Target, a PH domain-containing protein: LNNHTGVEGTLIKKSQQKRRTSPCNYKERLFVLDTQDLTYSEQRPGKKPSQKGCIELSRIKCVEIVCSEAPIPCSNKYPFQVVHDNCYLYIFAPDNDCRQRWVRKNKYV

Starting nanobody, numbered sequentially along its chain: QVQLVESGGGMVQPGGSLRLSCAASGFTFEHYFMSWVRRAPGKGPEWVSTISRFGSASYYADSVKGRFTISRDNAKNTLYLQMNSLKPEDTALYYCAREDLRSDDPVAFGYWGQGTQVTVSS

Modelled complex:
Amino acid sequence: LNNHTGVEGTLIKKSQQKRRTSPCNYKERLFVLDTQDLTYSEQRPGKKPSQKGCIELSRIKCVEIVCSEAPIPCSNKYPFQVVHDNCYLYIFAPDNDCRQRWVRKNKYV
Amino acid sequence: QVQLVESGGGMVQPGGSLRLSCAASGFTFEHYFMSWVRRAPGKGPEWVSTISRFGSASYYADSVKGRFTISRDNAKNTLYLQMNSLKPEDTALYYCAREDLRSDDPVAFGYWGQGTQVTVSS
Repeated sequence: LNNHTGVEGTLIKKSQQKRRTSPCNYKERLFVLDTQDLTYSEQRPGKKPSQKGCIELSRIKCVEIVCSEAPIPCSNKYPFQVVHDNCYLYIFAPDNDCRQRWVRKNKYV
Repeated sequence: QVQLVESGGGMVQPGGSLRLSCAASGFTFEHYFMSWVRRAPGKGPEWVSTISRFGSASYYADSVKGRFTISRDNAKNTLYLQMNSLKPEDTALYYCAREDLRSDDPVAFGYWGQGTQVTVSS
């Protein structure tokens, strides 16, 4: 698995909130890392999945473990971020081993 | 040429099981999510199930959740659908489809097979 150029996994992505009254903006996404792209897809109950984003690996500036300043309101407690162009993906893994795998895989692509 | 060839359909009594297969060729199978879609007599196509590139995530229509299991074998370029606890309303022509995830239309696929008939009746 560590030598595999393709990897996929369900992680939780924090999205920017547009409305103060919305529940926490933590969305489950299927992330797929390929030789050229990092993509993520919406998981909708009872419906087929839909791609929500695609980042060319050449546009990723860094992938790094980050600290949470507040209690994390989702089951995945291990944050990391993907910095690309002028944007951030703030992603939560279910355990530290998973987080480390994603951080390492993204660094060497 | 993209080819998708479904097999494994047949007649079965209510409560029975069938396993469908789809042989894929003409493209890099593991680069795509794959879907099953069905068309019942006199009705339009209905999305049934989707599986991720390496099988870590599977998605089901509410009408089949808990009874059907999608799987894939990337070494054999083959997609599967295990159908258990079959009901008369599952009677349909079942198609294998290559998914690209860019359309919100649950049945807008660029490539479909010819389908395999599943008939559930006493």

All structures and changes in binding here are computed, not measured.

## Mutant 1: L101N

L101 sits in the binder's CDR3, with unknown contacts because the starting design cannot be placed reliably on the target. With L101N, the binder is predicted to bind more loosely. The mutant's placement is also uncertain, so no contact explains the loss.

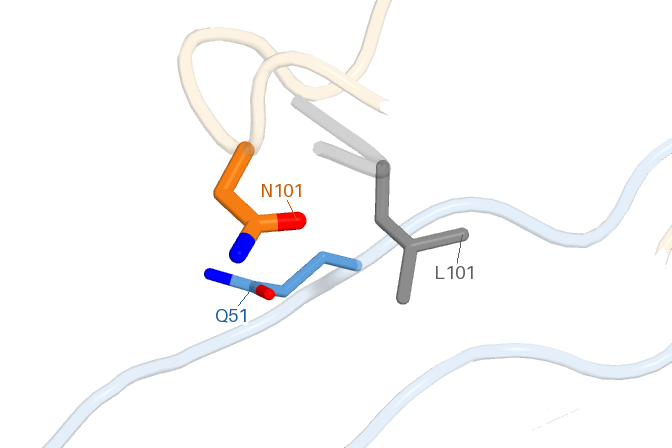
L101N near target Q51, with the old binder laid onto the new pose, the old side chain gray, the new one orange and the target blue. Each close-up shows one of several predicted models, with close polar atoms joined by dashes; a bond that most other predictions lack is treated as absent in the text.

## Mutant 2: H31R

H31, in CDR1, likewise has no assignable contacts. Predicted binding improves after H31R, which becomes the baseline. The binder now adopts a credible pose, with R31 forming salt bridges to target D34 and D37 and both touching and hydrogen bonding to Q36. A long, positive side chain probably suits this acidic patch.

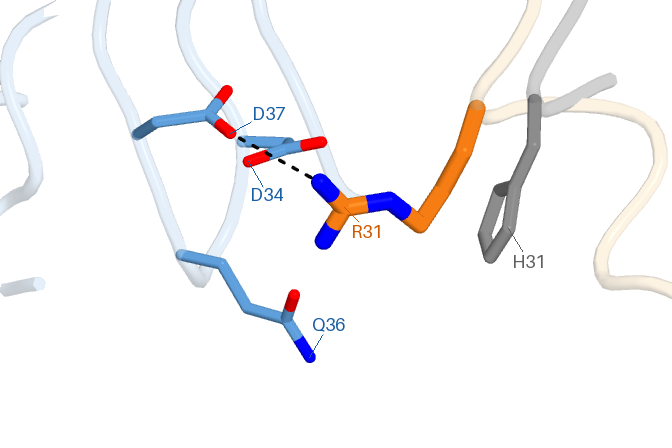
H31R with target D34, Q36 and D37.

## Mutant 3: L101I

In the baseline, L101 lies against target P49 and Q51 and pairs its backbone with that of Q51. The L101I variant loses on predicted affinity. No dependable pose remains; branching next to the backbone may suit this loop poorly.

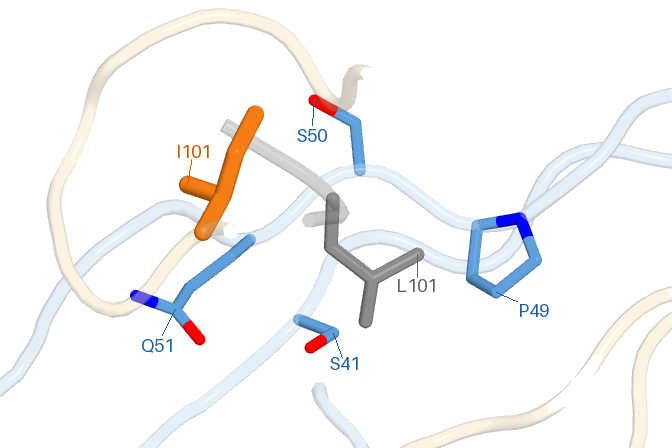
L101I laid onto the earlier pose, with target S41, P49, S50 and Q51.

## Mutant 4: P106D

P106, in CDR3, only grazes target K48. With P106D, the binder is expected to bind far more loosely. It has no reliable placement, despite offering an acid to a lysine. Proline's rigidity may be needed to shape the loop.

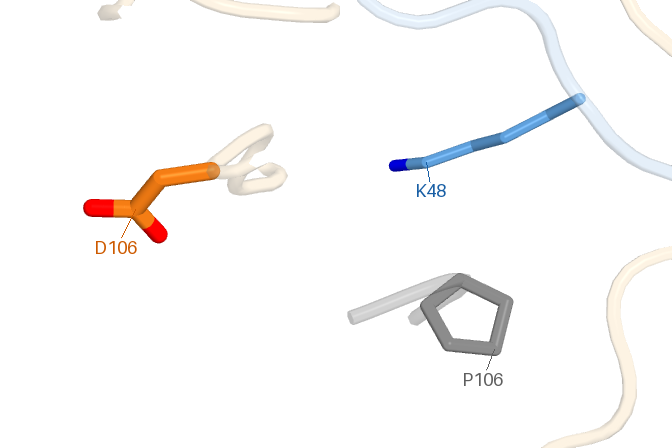
P106D laid onto the earlier pose, with target K48.

## Mutant 5: R102N

R102, also in CDR3, makes glancing contact with target Q51. Modelled binding deteriorates after R102N. The asparagine gains a hydrogen bond to Q51, so the contacts do not account for the result.

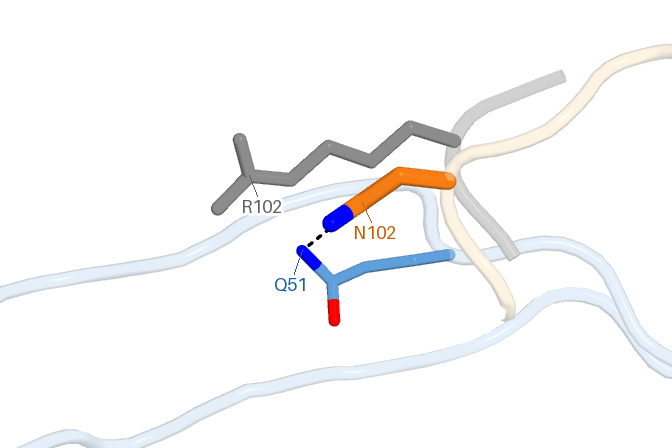
R102N with target Q51.

## Mutant 6: S52Y

S52, in CDR2, hydrogen bonds to target E8. Against the baseline, S52Y loses heavily on predicted affinity. The pose becomes uncertain, plausibly because tyrosine is too large to put its hydroxyl where serine does.

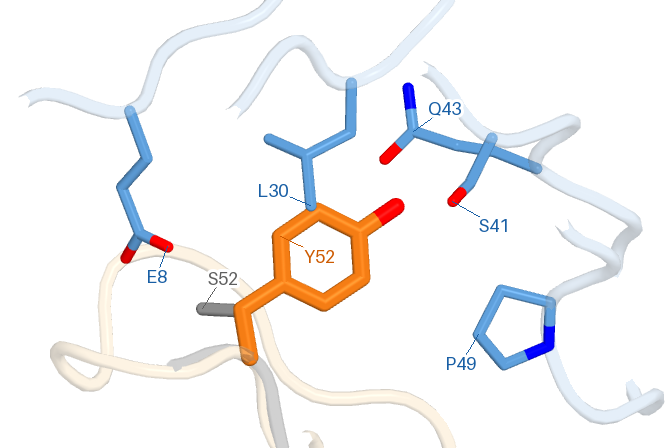
S52Y laid onto the earlier pose, with target E8, L30, S41, Q43 and P49.

## Mutant 7: Y59L

Y59, in CDR2, rests on target Q43 and P49. With Y59L, the binder is predicted to hold the target more loosely. Leucine touches the same residues, but a flat aromatic ring probably covers them better.

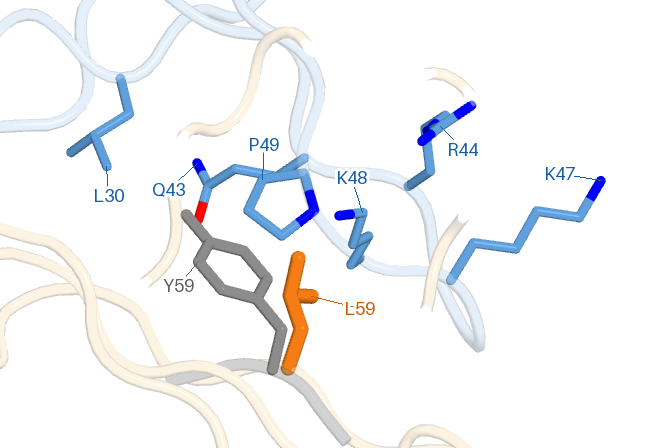
Y59L with nearby target residues, including Q43 and P49.

## Mutant 8: F54H

F54, in CDR2, lies over target G6 and E8 and makes a backbone hydrogen bond to E8. Computed binding deteriorates after F54H. The mutant's contacts cannot be trusted, but a smaller, more polar ring may fit this surface less well.

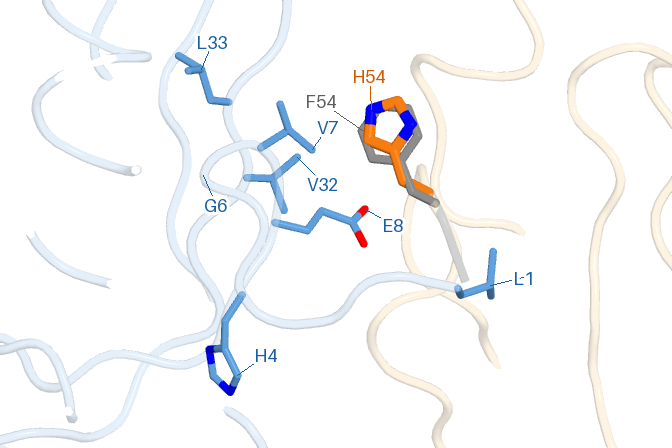
F54H with nearby target residues, including G6, V7, E8 and V32.

## Mutant 9: R53A

R53, in CDR2, forms salt bridges with target D34 and D37, touches V32 and makes a backbone hydrogen bond to E8. The R53A variant loses by a wide margin on predicted affinity. With no reliable pose, it is unclear whether charge, packing or loop shape is responsible.

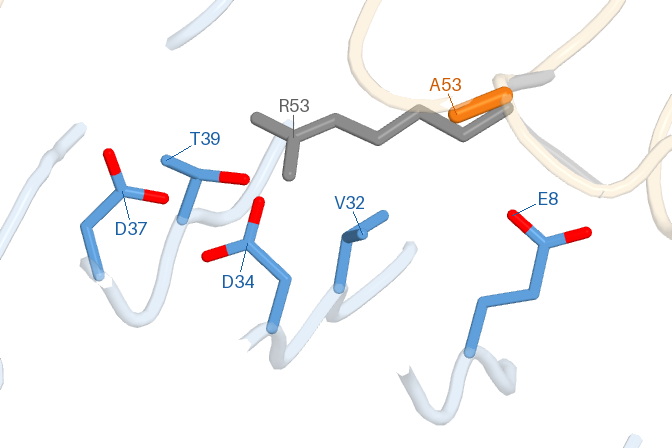
R53A laid onto the earlier pose, with target E8, V32, D34, D37 and T39.

## Mutant 10: R53P

R53P replaces the same arginine, with its contacts to target E8, V32, D34 and D37. The binder is predicted to bind more tightly, and the edit joins H31R in the baseline. P53 keeps only the V32 contact, and binder D104 loses its hydrogen bond to target S50. The salt bridges from position 53 are therefore dispensable. Proline may fix the loop's shape and cover V32 in a way alanine cannot.

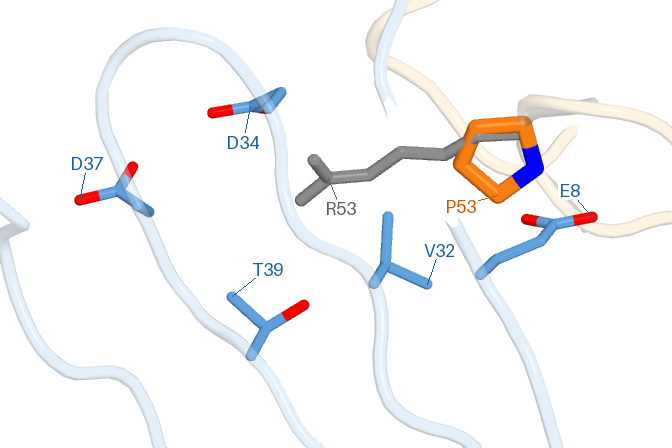
R53P with target E8, V32, D34, D37 and T39.

## Mutant 11: S52D

Binder S52 still hydrogen bonds to target E8. Predicted binding deteriorates sharply after S52D. No convincing pose remains, probably because aspartate repels E8 where serine donates a hydrogen bond. Together with S52Y, this suggests a need for a small, neutral donor.

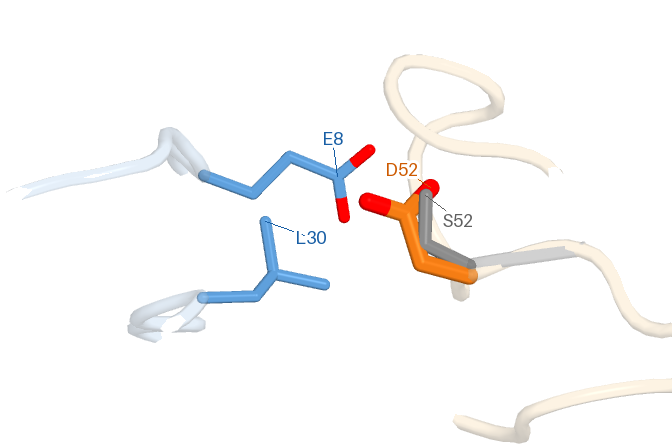
S52D laid onto the earlier pose, with target E8 and L30.

## Mutant 12: L101G

Binder L101 now touches target P49 and retains its backbone bond to Q51. The L101G variant wins on predicted affinity and becomes the baseline. Glycine makes no lasting target contact, while binder R31 gains packing against target D34. Since asparagine and isoleucine both fare worse than leucine, albeit in earlier backgrounds, the benefit may come from backbone freedom peculiar to glycine.

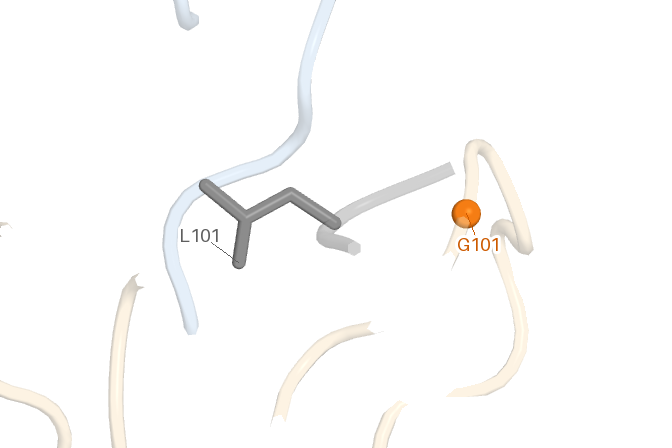
L101G, with the old binder laid onto the new pose and no target residue close enough to draw.

## Mutant 13: T50I

T50, in CDR2, sits against target P49. With T50I, the binder is expected to bind much more loosely. Isoleucine reaches target K48 as well as P49, but binder R31, F33 and F54 lose their packing against target D34, P49 and V7, respectively. The extra bulk seems to shift the whole interface.

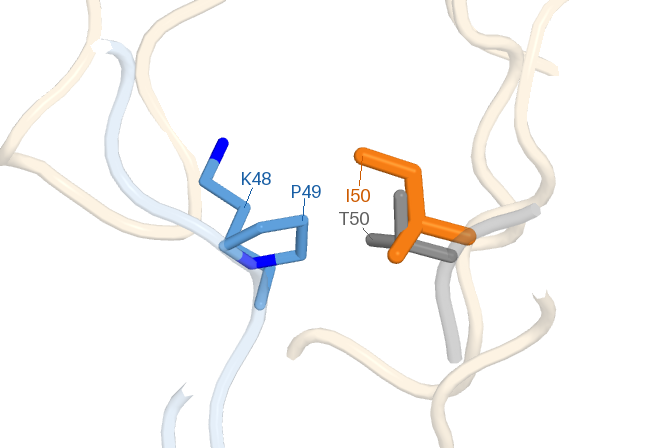
T50I with target K48 and P49.

## Mutant 14: E99D

E99, in CDR3, forms a salt bridge with target K48. Modelled binding improves after E99D, and the edit is carried forward. Aspartate keeps the bridge and adds packing against K48, although binder D105 loses its backbone hydrogen bond to that lysine. The shorter acid may let K48 settle closer.

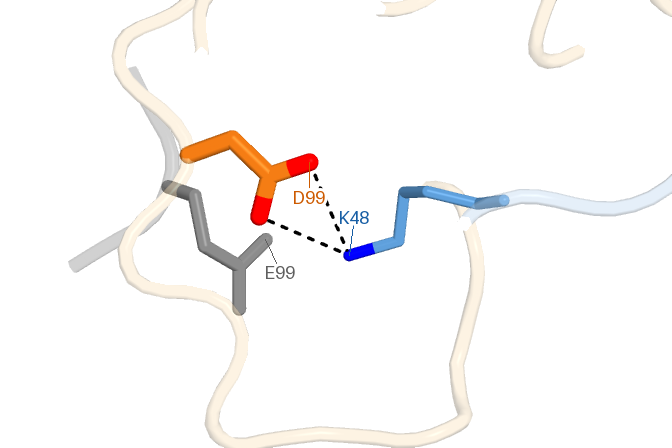
E99D with target K48.

## Mutant 15: S35Y

S35, in CDR1, just brushes target K48. Against the baseline, S35Y loses heavily on predicted affinity. Tyrosine contacts target K48 and P49, and binder S103, D105 and A108 gain backbone hydrogen bonds to K48. However, binder F33 parts from target V32, and framework W47 from target K47 and K48. The ring probably displaces packing worth more than the new bonds.

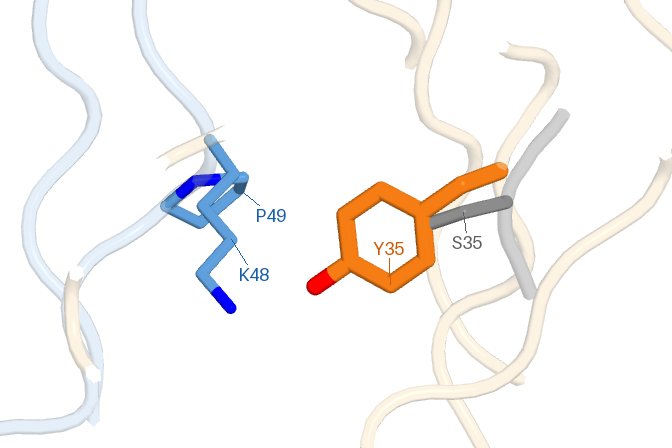
S35Y with target K48 and P49.

## Mutant 16: D104R

In this baseline, CDR3 residue D104 again hydrogen bonds to target S50. With D104R, the binder is predicted to bind about as well as the baseline, and the edit is not kept. Arginine forms a salt bridge with target E42 but lies near target K52, so attraction and repulsion may cancel.

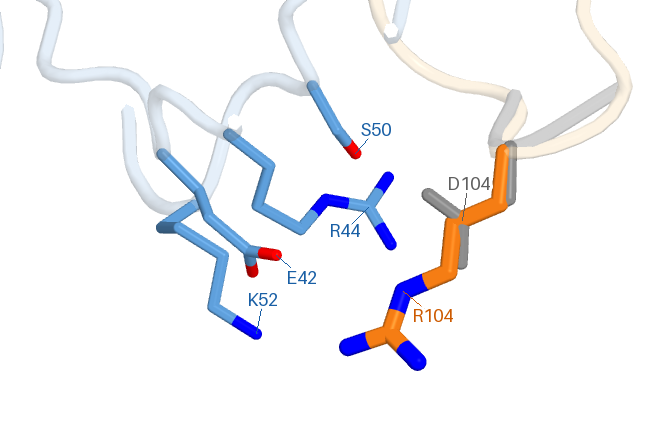
D104R with target E42, R44, S50 and K52.

## Mutant 17: F54N

Binder F54 now covers target G6, V7, E8 and V32, keeping its backbone hydrogen bond to E8. Computed binding deteriorates greatly after F54N. The mutant cannot be placed reliably. As with histidine, the likely cause is the loss of a broad hydrophobic ring.

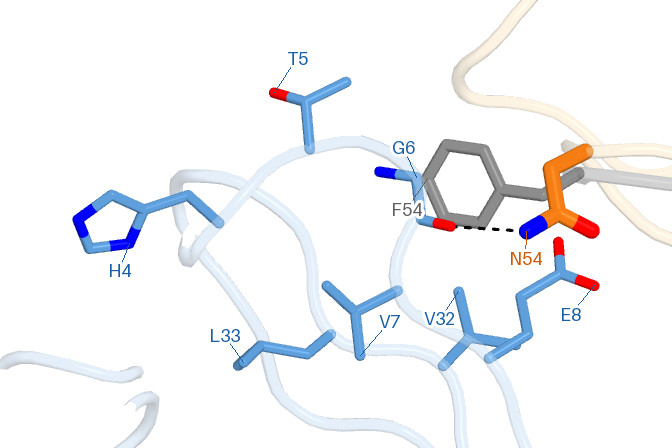
F54N with nearby target residues, including G6, V7, E8 and V32.

## The best design and what the target wants

The best design of the series carries H31R/R53P/E99D/L101G: QVQLVESGGGMVQPGGSLRLSCAASGFTFERYFMSWVRRAPGKGPEWVSTISPFGSASYYADSVKGRFTISRDNAKNTLYLQMNSLKPEDTALYYCARDDGRSDDPVAFGYWGQGTQVTVSS

It is predicted to bind far better than the start, with moderate confidence in the modelled interface.

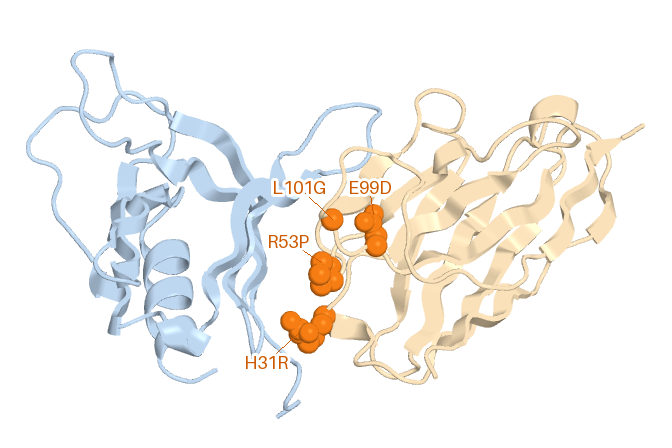
The final complex, with the target pale blue, the binder pale orange and the side chains that differ from the start as orange spheres.

The predictions favor complementary charges at two sites: binder R31 against target D34 and D37, and a short acid, binder D99, against target K48. Binder W47, P106 and F109 also surround that lysine.

In CDR2 they favor a small hydrogen bond donor at 52 for target E8, proline at 53 against target V32, a hydrophobic ring at 54 over target G6 to E8, and tyrosine at 59 on target Q43 and P49. Binder G55 and S56 add hydrogen bonds to target E8, and binder F33 spans target L30, V32 and P49, though these positions are untested. In CDR3, glycine at 101 and proline at 106 are preferred, probably for loop shape, and arginine outranks asparagine at 102, while 104 accepts aspartate or arginine.

The predictions argue against extra bulk at binder positions 35, 50 and 52, aspartate at 52 or 106, alanine at 53 and polar replacements at 54. They favor preserving the packing around target V32 and K47 to P49 over adding local contacts at its expense.